Mutating an antibody Fv against aminoalkylphosphonate N-acetyltransferase

The target is a bacterial aminoalkylphosphonate N-acetyltransferase: MNIRPARAEDSFSLTALLNELGYGDTESFMARRLQQLVADPDELLIVAEDQQSVLGFLSLHFIPQLALAGDFARISYFCVAEGARSKGLGQQLLQYAEQQARKRGCDRMEVHCNEKRIKANQFYARENYLESPRYRIKSLLA

The starting Fv, with heavy (H:) and light (L:) chains each numbered sequentially, is: VH: EVQLVESGGGLVQPGGSLRLSCAASGFDFDDYRMHWVRQAPGKGLEWVASINPDVDITYYADSVKGRFTISADTSKNTAYLQMNSLRAEDTAVYYCARNFIRSLLYWGQGTLVTVSS VL: DIQMTQSPSSLSASVGDRVTITCRASQRVYDNAFLAWYQQKPGKAPKLLIYSASRLQSGVPSRFSGSRSGTDFTLTISSLQPEDFATYYCQQADVYGRLTFGQGTKVEIK

Structure prediction before any mutation:
């Protein structure tokens, strides 16, 4: 098992994993987006790989804060392949991301997880993530 | 123990309809994509359809698109294949299967659908 | 869409023989997780042998192995046993999880 930064060759694997997460319309832009994220110093996209099989990923965004000295590290997307979820890959990916956030001097990790995703929220609770004030969104499309 | 049990196969006339069921047990049903795969007598395997029950996303083989509908009832741990406008070439054993790292580890026993006059 | 060309379509072999079955994908495959091999005996559902191109499924005998070189994928049975006479299928997935099977290879007793 190897946790490493994503690279251009991971485009199809990431598309497939995002499809498992419910994002089925990413194929058309994934290669371009991956190049953008890999080059961005405020982004960390990591994958879990086993013998040339990409079995999971975690996308992390570093966010400067006006009122706090350290950045927030936000988990934007996080997926482990179906059939691999009982192998501790989720914990390994998360621990790697938390280590990188600490190394960068981040204040905290955060994640916005839809409450309907019962198992994902149970995972974060086991990993000592606390519930925080409500997340709210407003569409700017239209 | 993971188990998948298909039912609902039988004899039907061309143009008719049939609904197959796949009762699942031994795993958290909405965590895994479910697939239907068919095999015509003496022929190879053909993927038919899939559903991600968690987000209700479906895909179909071109040969059945517009005629077949895959669905799931997470409260009953059951996947369904509604087959309409059936043709002789739809005659096959239909298997349901559970996704495993973009492959199929768990399969049902299969149910036979025969489309003939 | 992906097409899989499996060869040979059938073969005859003796117990103890080394058997090699190949599949060629119509498109380049970058991730081994998109590739699998199955065994099927008459009247039975297929059985997963190899996932992720080369990973042996639990309970499958070690005489089975899989490999990849570019678009070519190979299933090898190092020493054929009586229970290995069956039909074998390769499979590739696309990014949407749609599956494509090879045409099959029937392995028969010589």
């Amino acid at each position: 098992m190897n946790i490493r930064p994503a690279r251009a060759e991971d485009s199809f694997s990431l598309t497939a994993l995002l499809n498992e997460l419910g994002y089925g319309d990413t194929e058309s832009f994934m290669a371009r987006r991956l190049q953008q994220l890999v080059a961005d110093p405020d982004e960390l996209l990591i994958v879990a790989e086993d013998q040339q099989s990409v079995l999971g990923f975690l996308s992390l965004h570093f966010i400067p804060q006006l009122a706090l000295a350290g950045d927030f590290a936000r988990i934007s997307y996080f997926c482990v392949a179906e059939g691999a979820r009982s192998k501790g890959l989720g914990q390994q990916l998360l621990q790697y991301a938390e280590q990188q956030a600490r190394k960068r001097g981040c204040d905290r990790m955060e994640v916005h997880c839809n409450e309907k995703r019962i198992k994902a929220n149970q995972f974060y609770a086991r990993e000592n993530y606390l519930e925080s004030p409500r997340y709210r969104i407003k569409s700017l499309l239209a | 123990e993971v188990q998948l049990v298909e039912s609902g196969g039988g004899l039907v006339q061309p143009g008719g309809s049939l609904r197959l069921s796949c009762a699942a047990s031994g795993f958290d049903f909405d965590d895994y994509r479910m697939h239907w795969v068919r095999q015509a007598p003496g022929k190879g395997l053909e993927w038919v359809a899939s559903i991600n029950p968690d987000v209700d996303i479906t895909y179909y083989a071109d040969s059945v698109k517009g005629r077949f509908t895959i669905s799931a009832d997470t409260s009953k741990n059951t996947a369904y294949l509604q087959m309409n406008s059936l043709r002789a070439e739809d005659t096959a054993v239909y298997y349901c299967a559970r996704n495993f790292i973009r492959s199929l580890l768990y399969w049902g026993q299969g149910t036979l659908v025969t489309v003939s006059s | 869409d992906i097409q899989m060309t499996q060869s040979p379509s059938s073969l005859s072999a003796s117990v103890g023989d080394r058997v090699t079955i190949t599949c060629r994908a119509s498109q380049r495959v970058y991730d081994n997780a998109f590739l699998a091999w199955y065994q099927q005996k008459p009247g039975k559902a297929p059985k997963l042998l190899i996932y992720s191109a080369s990973r042996l499924q639990s309970g499958v005998p070690s005489r089975f192995s899989g490999s990849r070189s570019g678009t070519d994928f190979t299933l090898t049975i190092s020493s054929l046993q009586p229970e290995d006479f069956a039909t074998y299928y390769c499979q590739q997935a696309d990014v949407y999880g749609r599956l494509t099977f090879g045409q099959g290879t029937k392995v028969e007793i010589k």

All structures and binding effects described here are computed predictions, and none has been measured.

Owing to the mutation of L:tyrosine 96 to tryptophan in CDR-L3, the complex is predicted to weaken. The tyrosine rests against the target's Glu27 and hydrogen bonds to it (target residues carry no prefix). Tryptophan keeps the packing but loses the bond, perhaps because its ring nitrogen cannot reach where the hydroxyl does. Asn19 also trades its bond with H:Tyr59 for one with the L:Val95 backbone. The starting Fv remains the parent sequence, the best so far and the basis for the next design.

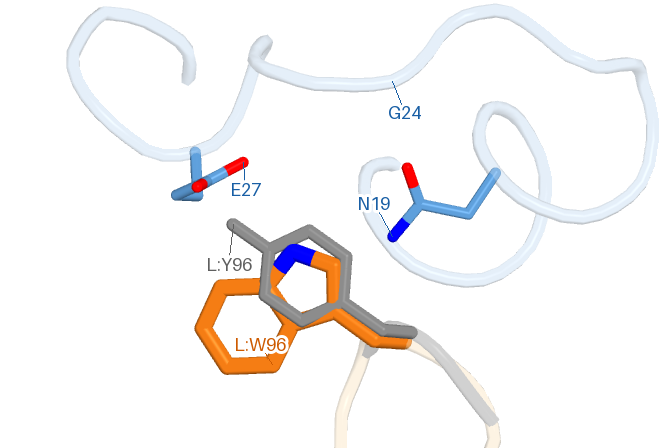
L:tyrosine 96 to tryptophan beside Asn19, Gly24 and Glu27, with the old side chain gray, the new one orange and target residues blue. These views use one predicted model apiece and draw its polar contacts as dashes; only those that persist from model to model count as bonds in the text.

The design carrying H:arginine 102 to tryptophan in CDR-H3 outperforms the parent sequence in predicted binding. Arginine only grazes Ser13, Ala16, Leu17 and Val54, whereas tryptophan settles against Ala16, Leu17, Glu20 and Ala81 and hydrogen bonds to Glu20. A broad, rigid ring with a hydrogen bond donor seems well suited to this nonpolar patch edged by a carboxylate. The tryptophan is carried forward.

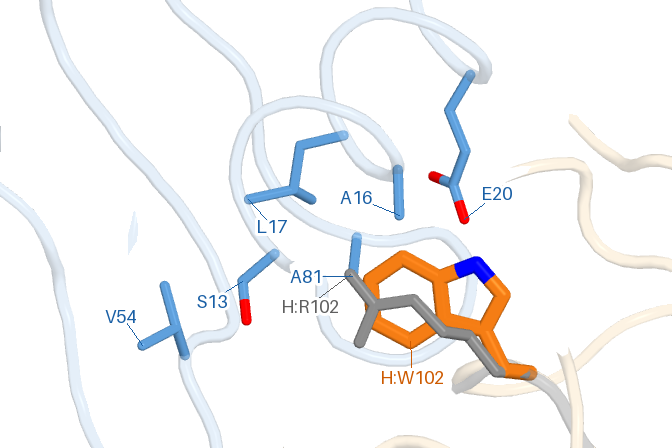
H:arginine 102 to tryptophan, with Ala16, Leu17, Glu20 and Ala81.

In the design combining H:aspartate 31 to phenylalanine, H:phenylalanine 100 to asparagine, L:aspartate 94 to glycine and L:tyrosine 96 to phenylalanine, the modelled interaction is greatly weakened. In the parent sequence, H:Asp31 pairs with Lys119, H:Phe100 covers Gly83, L:Tyr96 bonds to Glu27 and L:Asp94 skims Phe12. The mutant cannot be placed reliably on the target, so its contacts are unknown. Removing charge, aromatic surface and a hydroxyl together may be too much, and none of these mutations is kept.

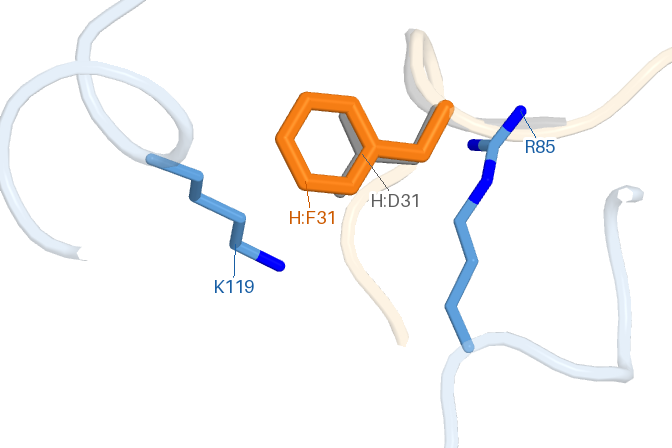
H:aspartate 31 to phenylalanine near Arg85 and Lys119, with the variant laid onto the parent's pose.

Mutating H:tyrosine 32 to serine and H:aspartate 54 to methionine improves predicted affinity. In CDR-H1, serine hydrogen bonds to Glu82, which the tyrosine only leans on. In CDR-H2, where the parent's aspartate has no lasting partner, methionine lies along Lys116 and Arg117 and bonds to Lys116 through its backbone, plausibly exploiting their long aliphatic stems. H:Arg98 gains a salt bridge to Glu82, while H:Asp31 loses its links to Arg85 and Lys119, and H:Trp102 its bond to Glu20. The credit cannot be divided, and both mutations enter the parent sequence.

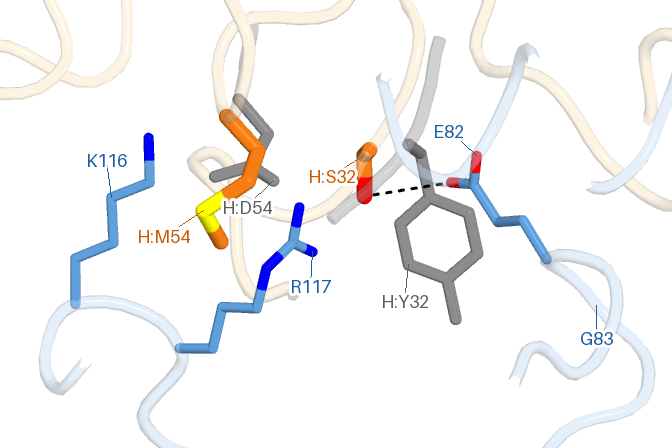
H:aspartate 54 to methionine and H:tyrosine 32 to serine, with Glu82, Gly83, Lys116 and Arg117.

Together, H:aspartate 28 to serine, H:arginine 33 to asparagine, L:tyrosine 30 to lysine and L:alanine 33 to aspartate give a large regression in predicted binding. H:Asn33 preserves the backbone bond to Glu82, but H:Ser28 hardly reaches Lys119 and L:Lys30 gives up the aromatic packing on Phe12. L:Asp33 loses the alanine's packing and backbone bond at Ser53, perhaps because a carboxylate fits poorly at such close quarters. The hold of H:Met54 on Lys116 and the bond from L:Asp31 to Ser13 also go. The design is dropped.

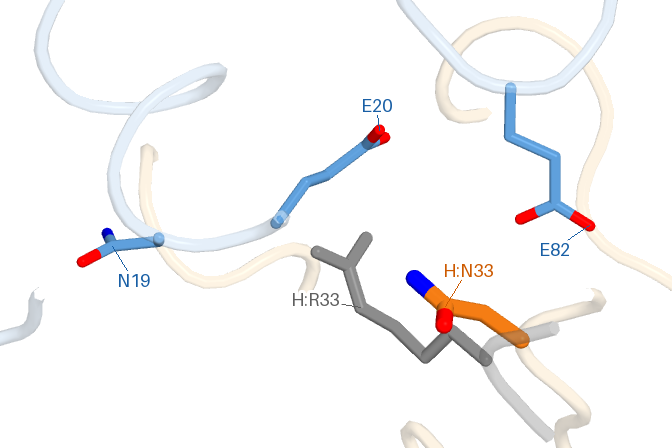
H:arginine 33 to asparagine, with Asn19, Glu20 and Glu82.

With H:aspartate 31 to leucine, H:valine 55 to tryptophan, H:isoleucine 57 to leucine and H:phenylalanine 100 to glutamine, the complex is expected to weaken. The contacts do not readily explain this. H:Leu31 packs against Lys119, H:Trp55 extends from Gly22 to Leu21 and Arg117, and H:Leu57 and H:Gln100 still cover Gly22 and Gly83. Packing is lost between H:Met54 and Lys116 and between L:Val95 and Ala16, which may offset the gains. The parent sequence stands.

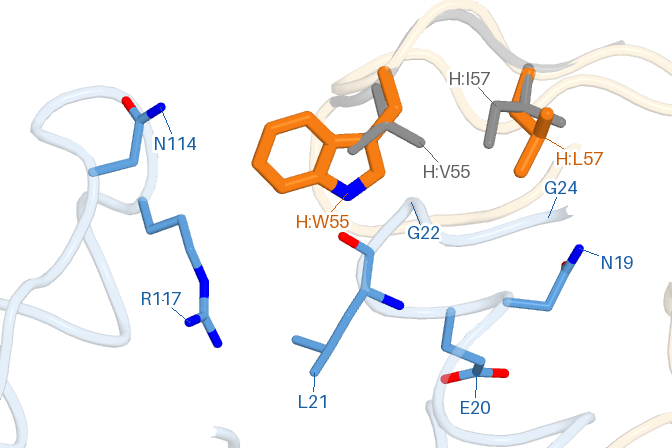
H:valine 55 to tryptophan and H:isoleucine 57 to leucine, with Leu21, Gly22 and Arg117 among the residues drawn.

A design carrying H:aspartate 28 to asparagine, H:methionine 54 to isoleucine, L:asparagine 32 to aspartate and L:tyrosine 96 to lysine falls short of the parent sequence in computed binding. H:Asn28 stays against Lys119, and H:Ile54 keeps the methionine's contacts apart from packing on Lys116. The light chain loses more. L:Asn32 bonds to the backbones of Gln51 and Gln52, but aspartate, whose side chain has no donor, only brushes this region, and L:Ala33 no longer packs against Ser53. L:Lys96 leaves Glu27 despite its complementary charge. Nothing is retained.

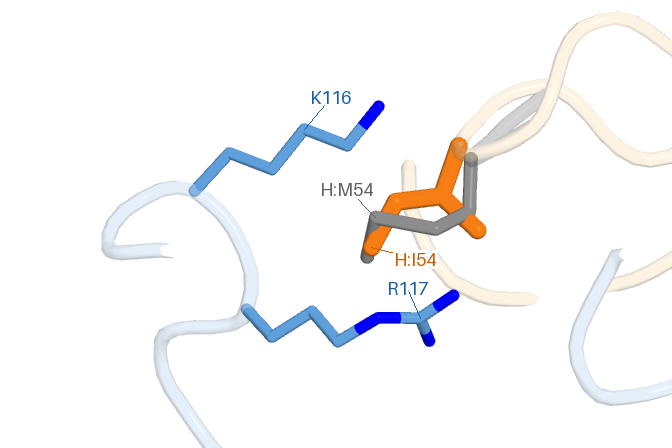
H:methionine 54 to isoleucine beside Lys116 and Arg117.

In the design with H:aspartate 28 to asparagine, H:isoleucine 57 to valine, L:asparagine 32 to aspartate and L:tyrosine 96 to arginine, the predicted interaction is weakened. L:Arg96 looks well placed, forming salt bridges with Asp25 and Glu27 and bonding to the Gly24 backbone, and H:Asn28 still meets Lys119. However, L:Asp32 again loses the bonds to Gln51 and Gln52, and the shorter H:Val57 scarcely reaches Gly22. These losses probably outweigh the new charge pairs, and the design is set aside.

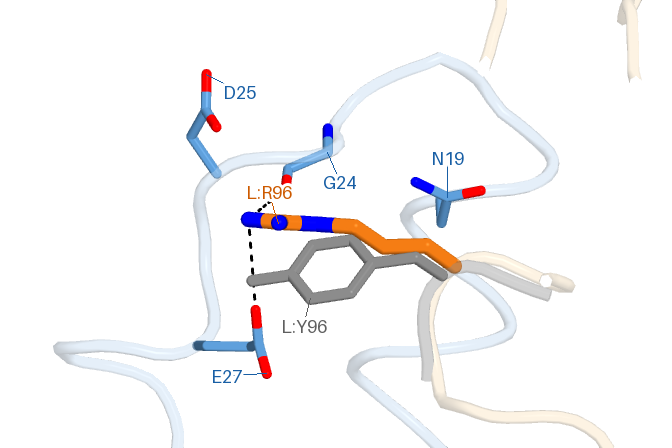
L:tyrosine 96 to arginine, with Asn19, Gly24, Asp25 and Glu27.

On its own, L:tyrosine 96 to arginine leaves predicted affinity about where it is. A salt bridge to Glu27 replaces the tyrosine's hydrogen bond and packing, apparently an even trade, and L:Phe34 picks up Phe12. This suggests that the previous design suffers from its other mutations. The parent sequence keeps tyrosine.

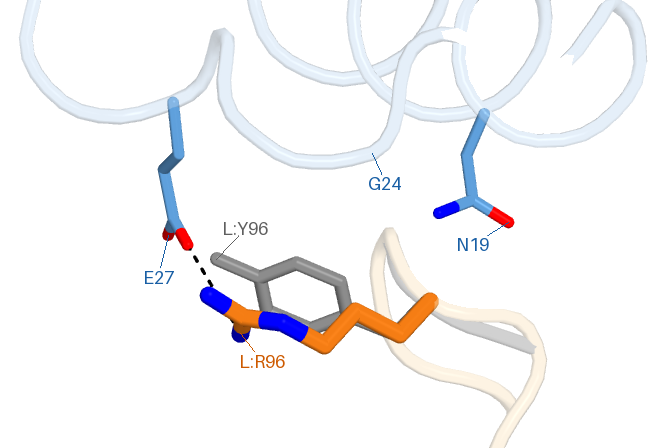
L:tyrosine 96 to arginine, with Asn19, Gly24 and Glu27.

For L:serine 52 to alanine in CDR-L2, the prediction is essentially no change from the parent sequence. Either residue only skims Ser53, so the hydroxyl seems to contribute little. L:Phe34 again gains contact with Phe12 without evident benefit, and the serine stays.

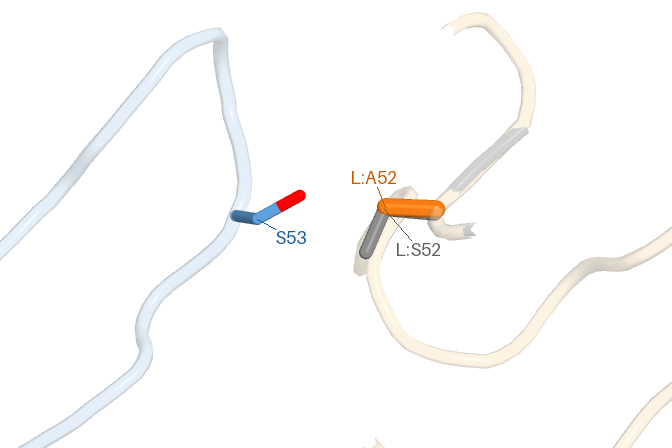
L:serine 52 to alanine beside the target's Ser53.

Following H:methionine 54 to aspartate and L:aspartate 31 to tyrosine, the modelled complex weakens. Restoring H:Asp54 forfeits the contacts with Lys116 and Arg117. In CDR-L1, L:Asp31 hydrogen bonds to Ser13 and the Val54 backbone, while the tyrosine instead lies against Glu9, Asp10 and Phe12 and bonds to the Glu9 backbone. The ring may be too long for the aspartate's compact polar site, though either mutation could be responsible. Neither is kept.

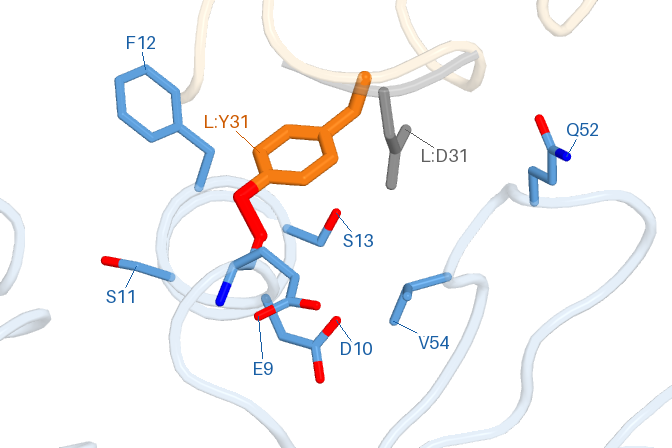
L:aspartate 31 to tyrosine, with Glu9, Asp10, Phe12, Ser13 and Val54.

The design carrying H:arginine 33 to threonine, H:methionine 54 to tyrosine, L:leucine 35 to phenylalanine and L:tyrosine 96 to arginine is predicted to bind better than the parent sequence. H:Thr33 keeps the backbone bond to Glu82 and adds one from its hydroxyl. H:Asn52 now bonds to Glu82 too, and H:Asn99 and H:Trp102 to Glu20, as though the smaller residue lets its neighbours close in. L:Arg96 engages Asn19, the Gly24 backbone and Asp25. Meanwhile H:Tyr54 only grazes Lys116, L:Phe35, like the leucine, has no persistent target contact, and L:Tyr30 leaves Phe12. Glu82 loses its bond to H:Ser32 and its salt bridge to H:Arg98. Since L:Arg96 alone is neutral, the gain probably depends on at least one companion. All four mutations are carried forward.

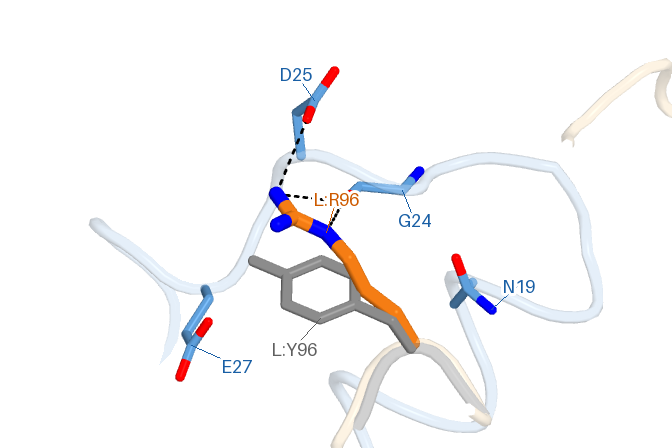
L:tyrosine 96 to arginine among Asn19, Gly24, Asp25 and Glu27.

In the design with H:valine 55 to isoleucine, H:phenylalanine 100 to leucine, H:isoleucine 101 to arginine and L:phenylalanine 34 to methionine, the computed interaction is much weaker. No trustworthy binding geometry emerges, so we can reason only from the parent sequence. There H:Val55 covers Gly22, H:Phe100 covers Gly83, H:Ile101 fits against Gly83 and Ala84 while pairing backbones with Glu82, and L:Phe34 spans Phe12, Ser13 and Ala16. Reshaping these nonpolar contacts and adding a charge may disturb both chains' footing. The design is discarded.

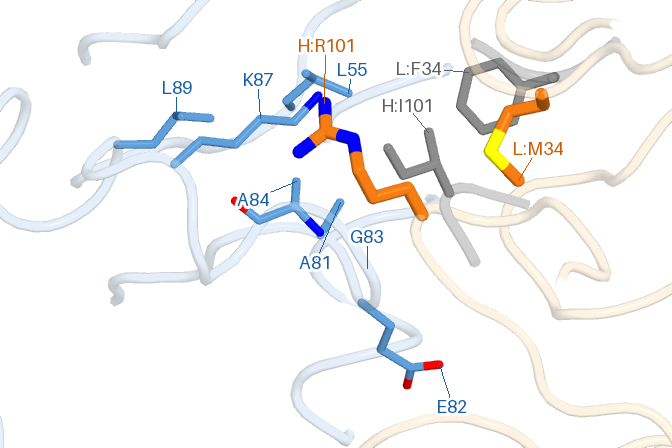
H:isoleucine 101 to arginine and L:phenylalanine 34 to methionine, laid onto the parent's pose, with Glu82, Gly83, Ala84 and Lys87.

Mutating H:phenylalanine 29 to methionine in CDR-H1 leaves expected affinity much the same. Neither side chain engages the target consistently. The links from H:Asp31 to Arg85 and from H:Asn52 to Glu82 disappear, which suggests that they are dispensable here. The parent sequence keeps phenylalanine.

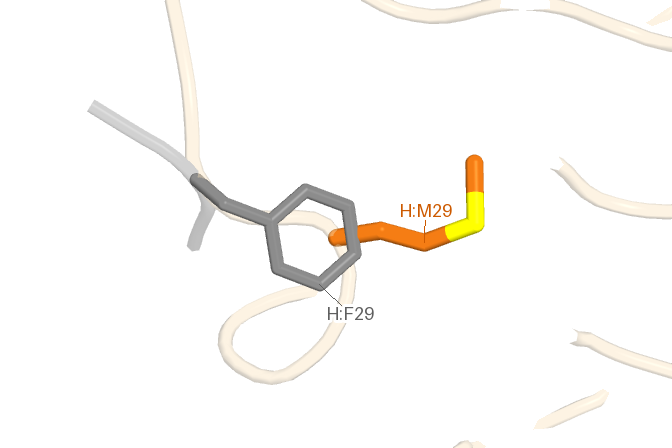
H:phenylalanine 29 to methionine, with the old binder laid onto the new pose and no target residue near enough to draw.

Pairing L:asparagine 32 to histidine with L:aspartate 94 to proline gives a steep predicted regression from the parent sequence. Histidine loses the asparagine's backbone pairing and packing with Gln52, and its neighbours L:Val29 and L:Asp31 lose their packing on Phe12 and Ser53. H:Ile101 also leaves Ala84. L:Asp94 hardly contacts the target, so any cost of proline probably comes from constraining CDR-L3. Both mutations are dropped.

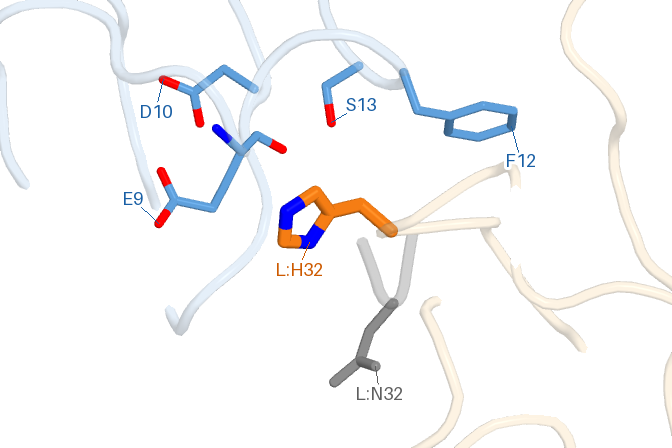
L:asparagine 32 to histidine, with the old binder laid onto the new pose and Glu9, Asp10, Phe12 and Ser13 drawn.

Owing to H:phenylalanine 100 to tyrosine, L:asparagine 32 to arginine, L:alanine 33 to leucine and L:arginine 55 to proline, the complex is predicted to weaken. H:Tyr100 still covers Gly83. L:Arg32 bonds to Gln52 but without the backbone pairing, L:Leu33 loses the alanine's close hold on Ser53, and L:Pro55 removes the CDR-L2 salt bridge to Asp50. L:Asp31 also slips from Ser53 and Val54, so the larger side chains may be pushing CDR-L1 away. The parent sequence is unchanged.

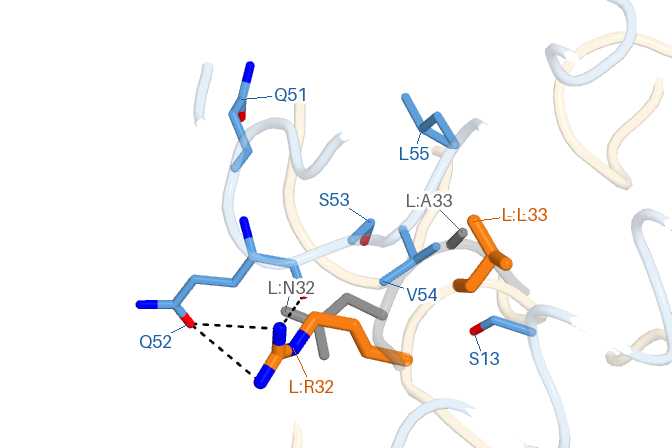
L:alanine 33 to leucine and L:asparagine 32 to arginine, with Ser13 and Gln51 through Leu55.

The design carrying the framework mutation L:tyrosine 51 to arginine roughly matches the parent sequence in predicted binding. Tyrosine only just reaches Lys87, and arginine puts a like charge near it. Any repulsion seems small, perhaps because solvent screens these flexible side chains. The mutation is not adopted.

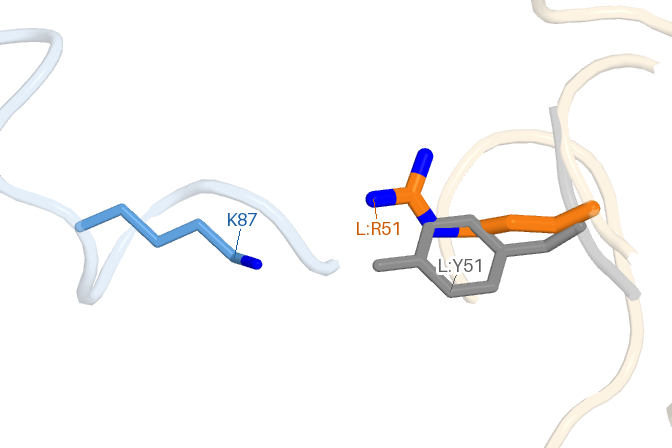
L:tyrosine 51 to arginine beside Lys87.

The best design overall carries H:Ser32, H:Thr33, H:Tyr54, H:Trp102, L:Phe35 and L:Arg96, and is predicted to bind far better than the starting Fv: VH: EVQLVESGGGLVQPGGSLRLSCAASGFDFDDSTMHWVRQAPGKGLEWVASINPYVDITYYADSVKGRFTISADTSKNTAYLQMNSLRAEDTAVYYCARNFIWSLLYWGQGTLVTVSS VL: DIQMTQSPSSLSASVGDRVTITCRASQRVYDNAFFAWYQQKPGKAPKLLIYSASRLQSGVPSRFSGSRSGTDFTLTISSLQPEDFATYYCQQADVRGRLTFGQGTKVEIK

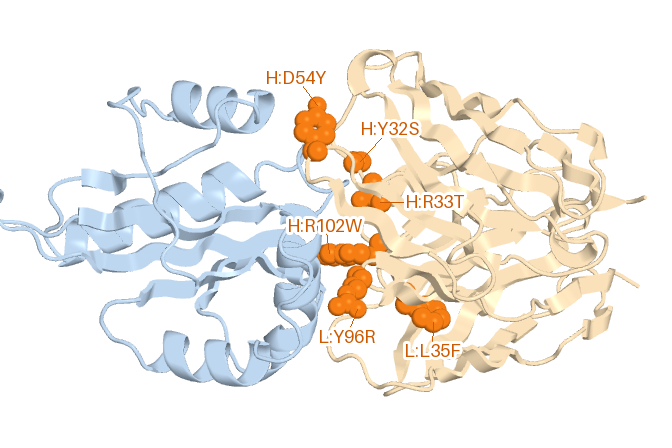
The whole final complex, with the target pale blue, the binder pale orange and side chains that differ from the start as orange spheres.

Against this target, the predictions favor a large aromatic residue at H:102, covering Ala16, Leu17 and Ala81 and offering a donor to Glu20. Tryptophan there is the only improvement traced to a single mutation. Around Glu82 they favor small hydroxyl side chains at H:32 and H:33, although each arrives with other changes. Nonpolar residues carry much of the remaining interface: H:Val55 and H:Ile57 over Gly22, H:Phe100 and H:Ile101 over Gly83, and L:Phe34 on the helix bearing Phe12. At L:96, tyrosine or arginine suits the acidic loop around Asp25 and Glu27 better than tryptophan does.

The predictions also favor keeping the compact L:Asp31, L:Asn32 and L:Ala33, which hydrogen bond along Gln52 to Val54. Every design that adds bulk or charge there fares worse, as does every design replacing H:Phe100, though none of those mutations is tested alone. Such changes are best avoided, and the mutations tried at the peripheral H:29, L:51 and L:52 offer no predicted gain.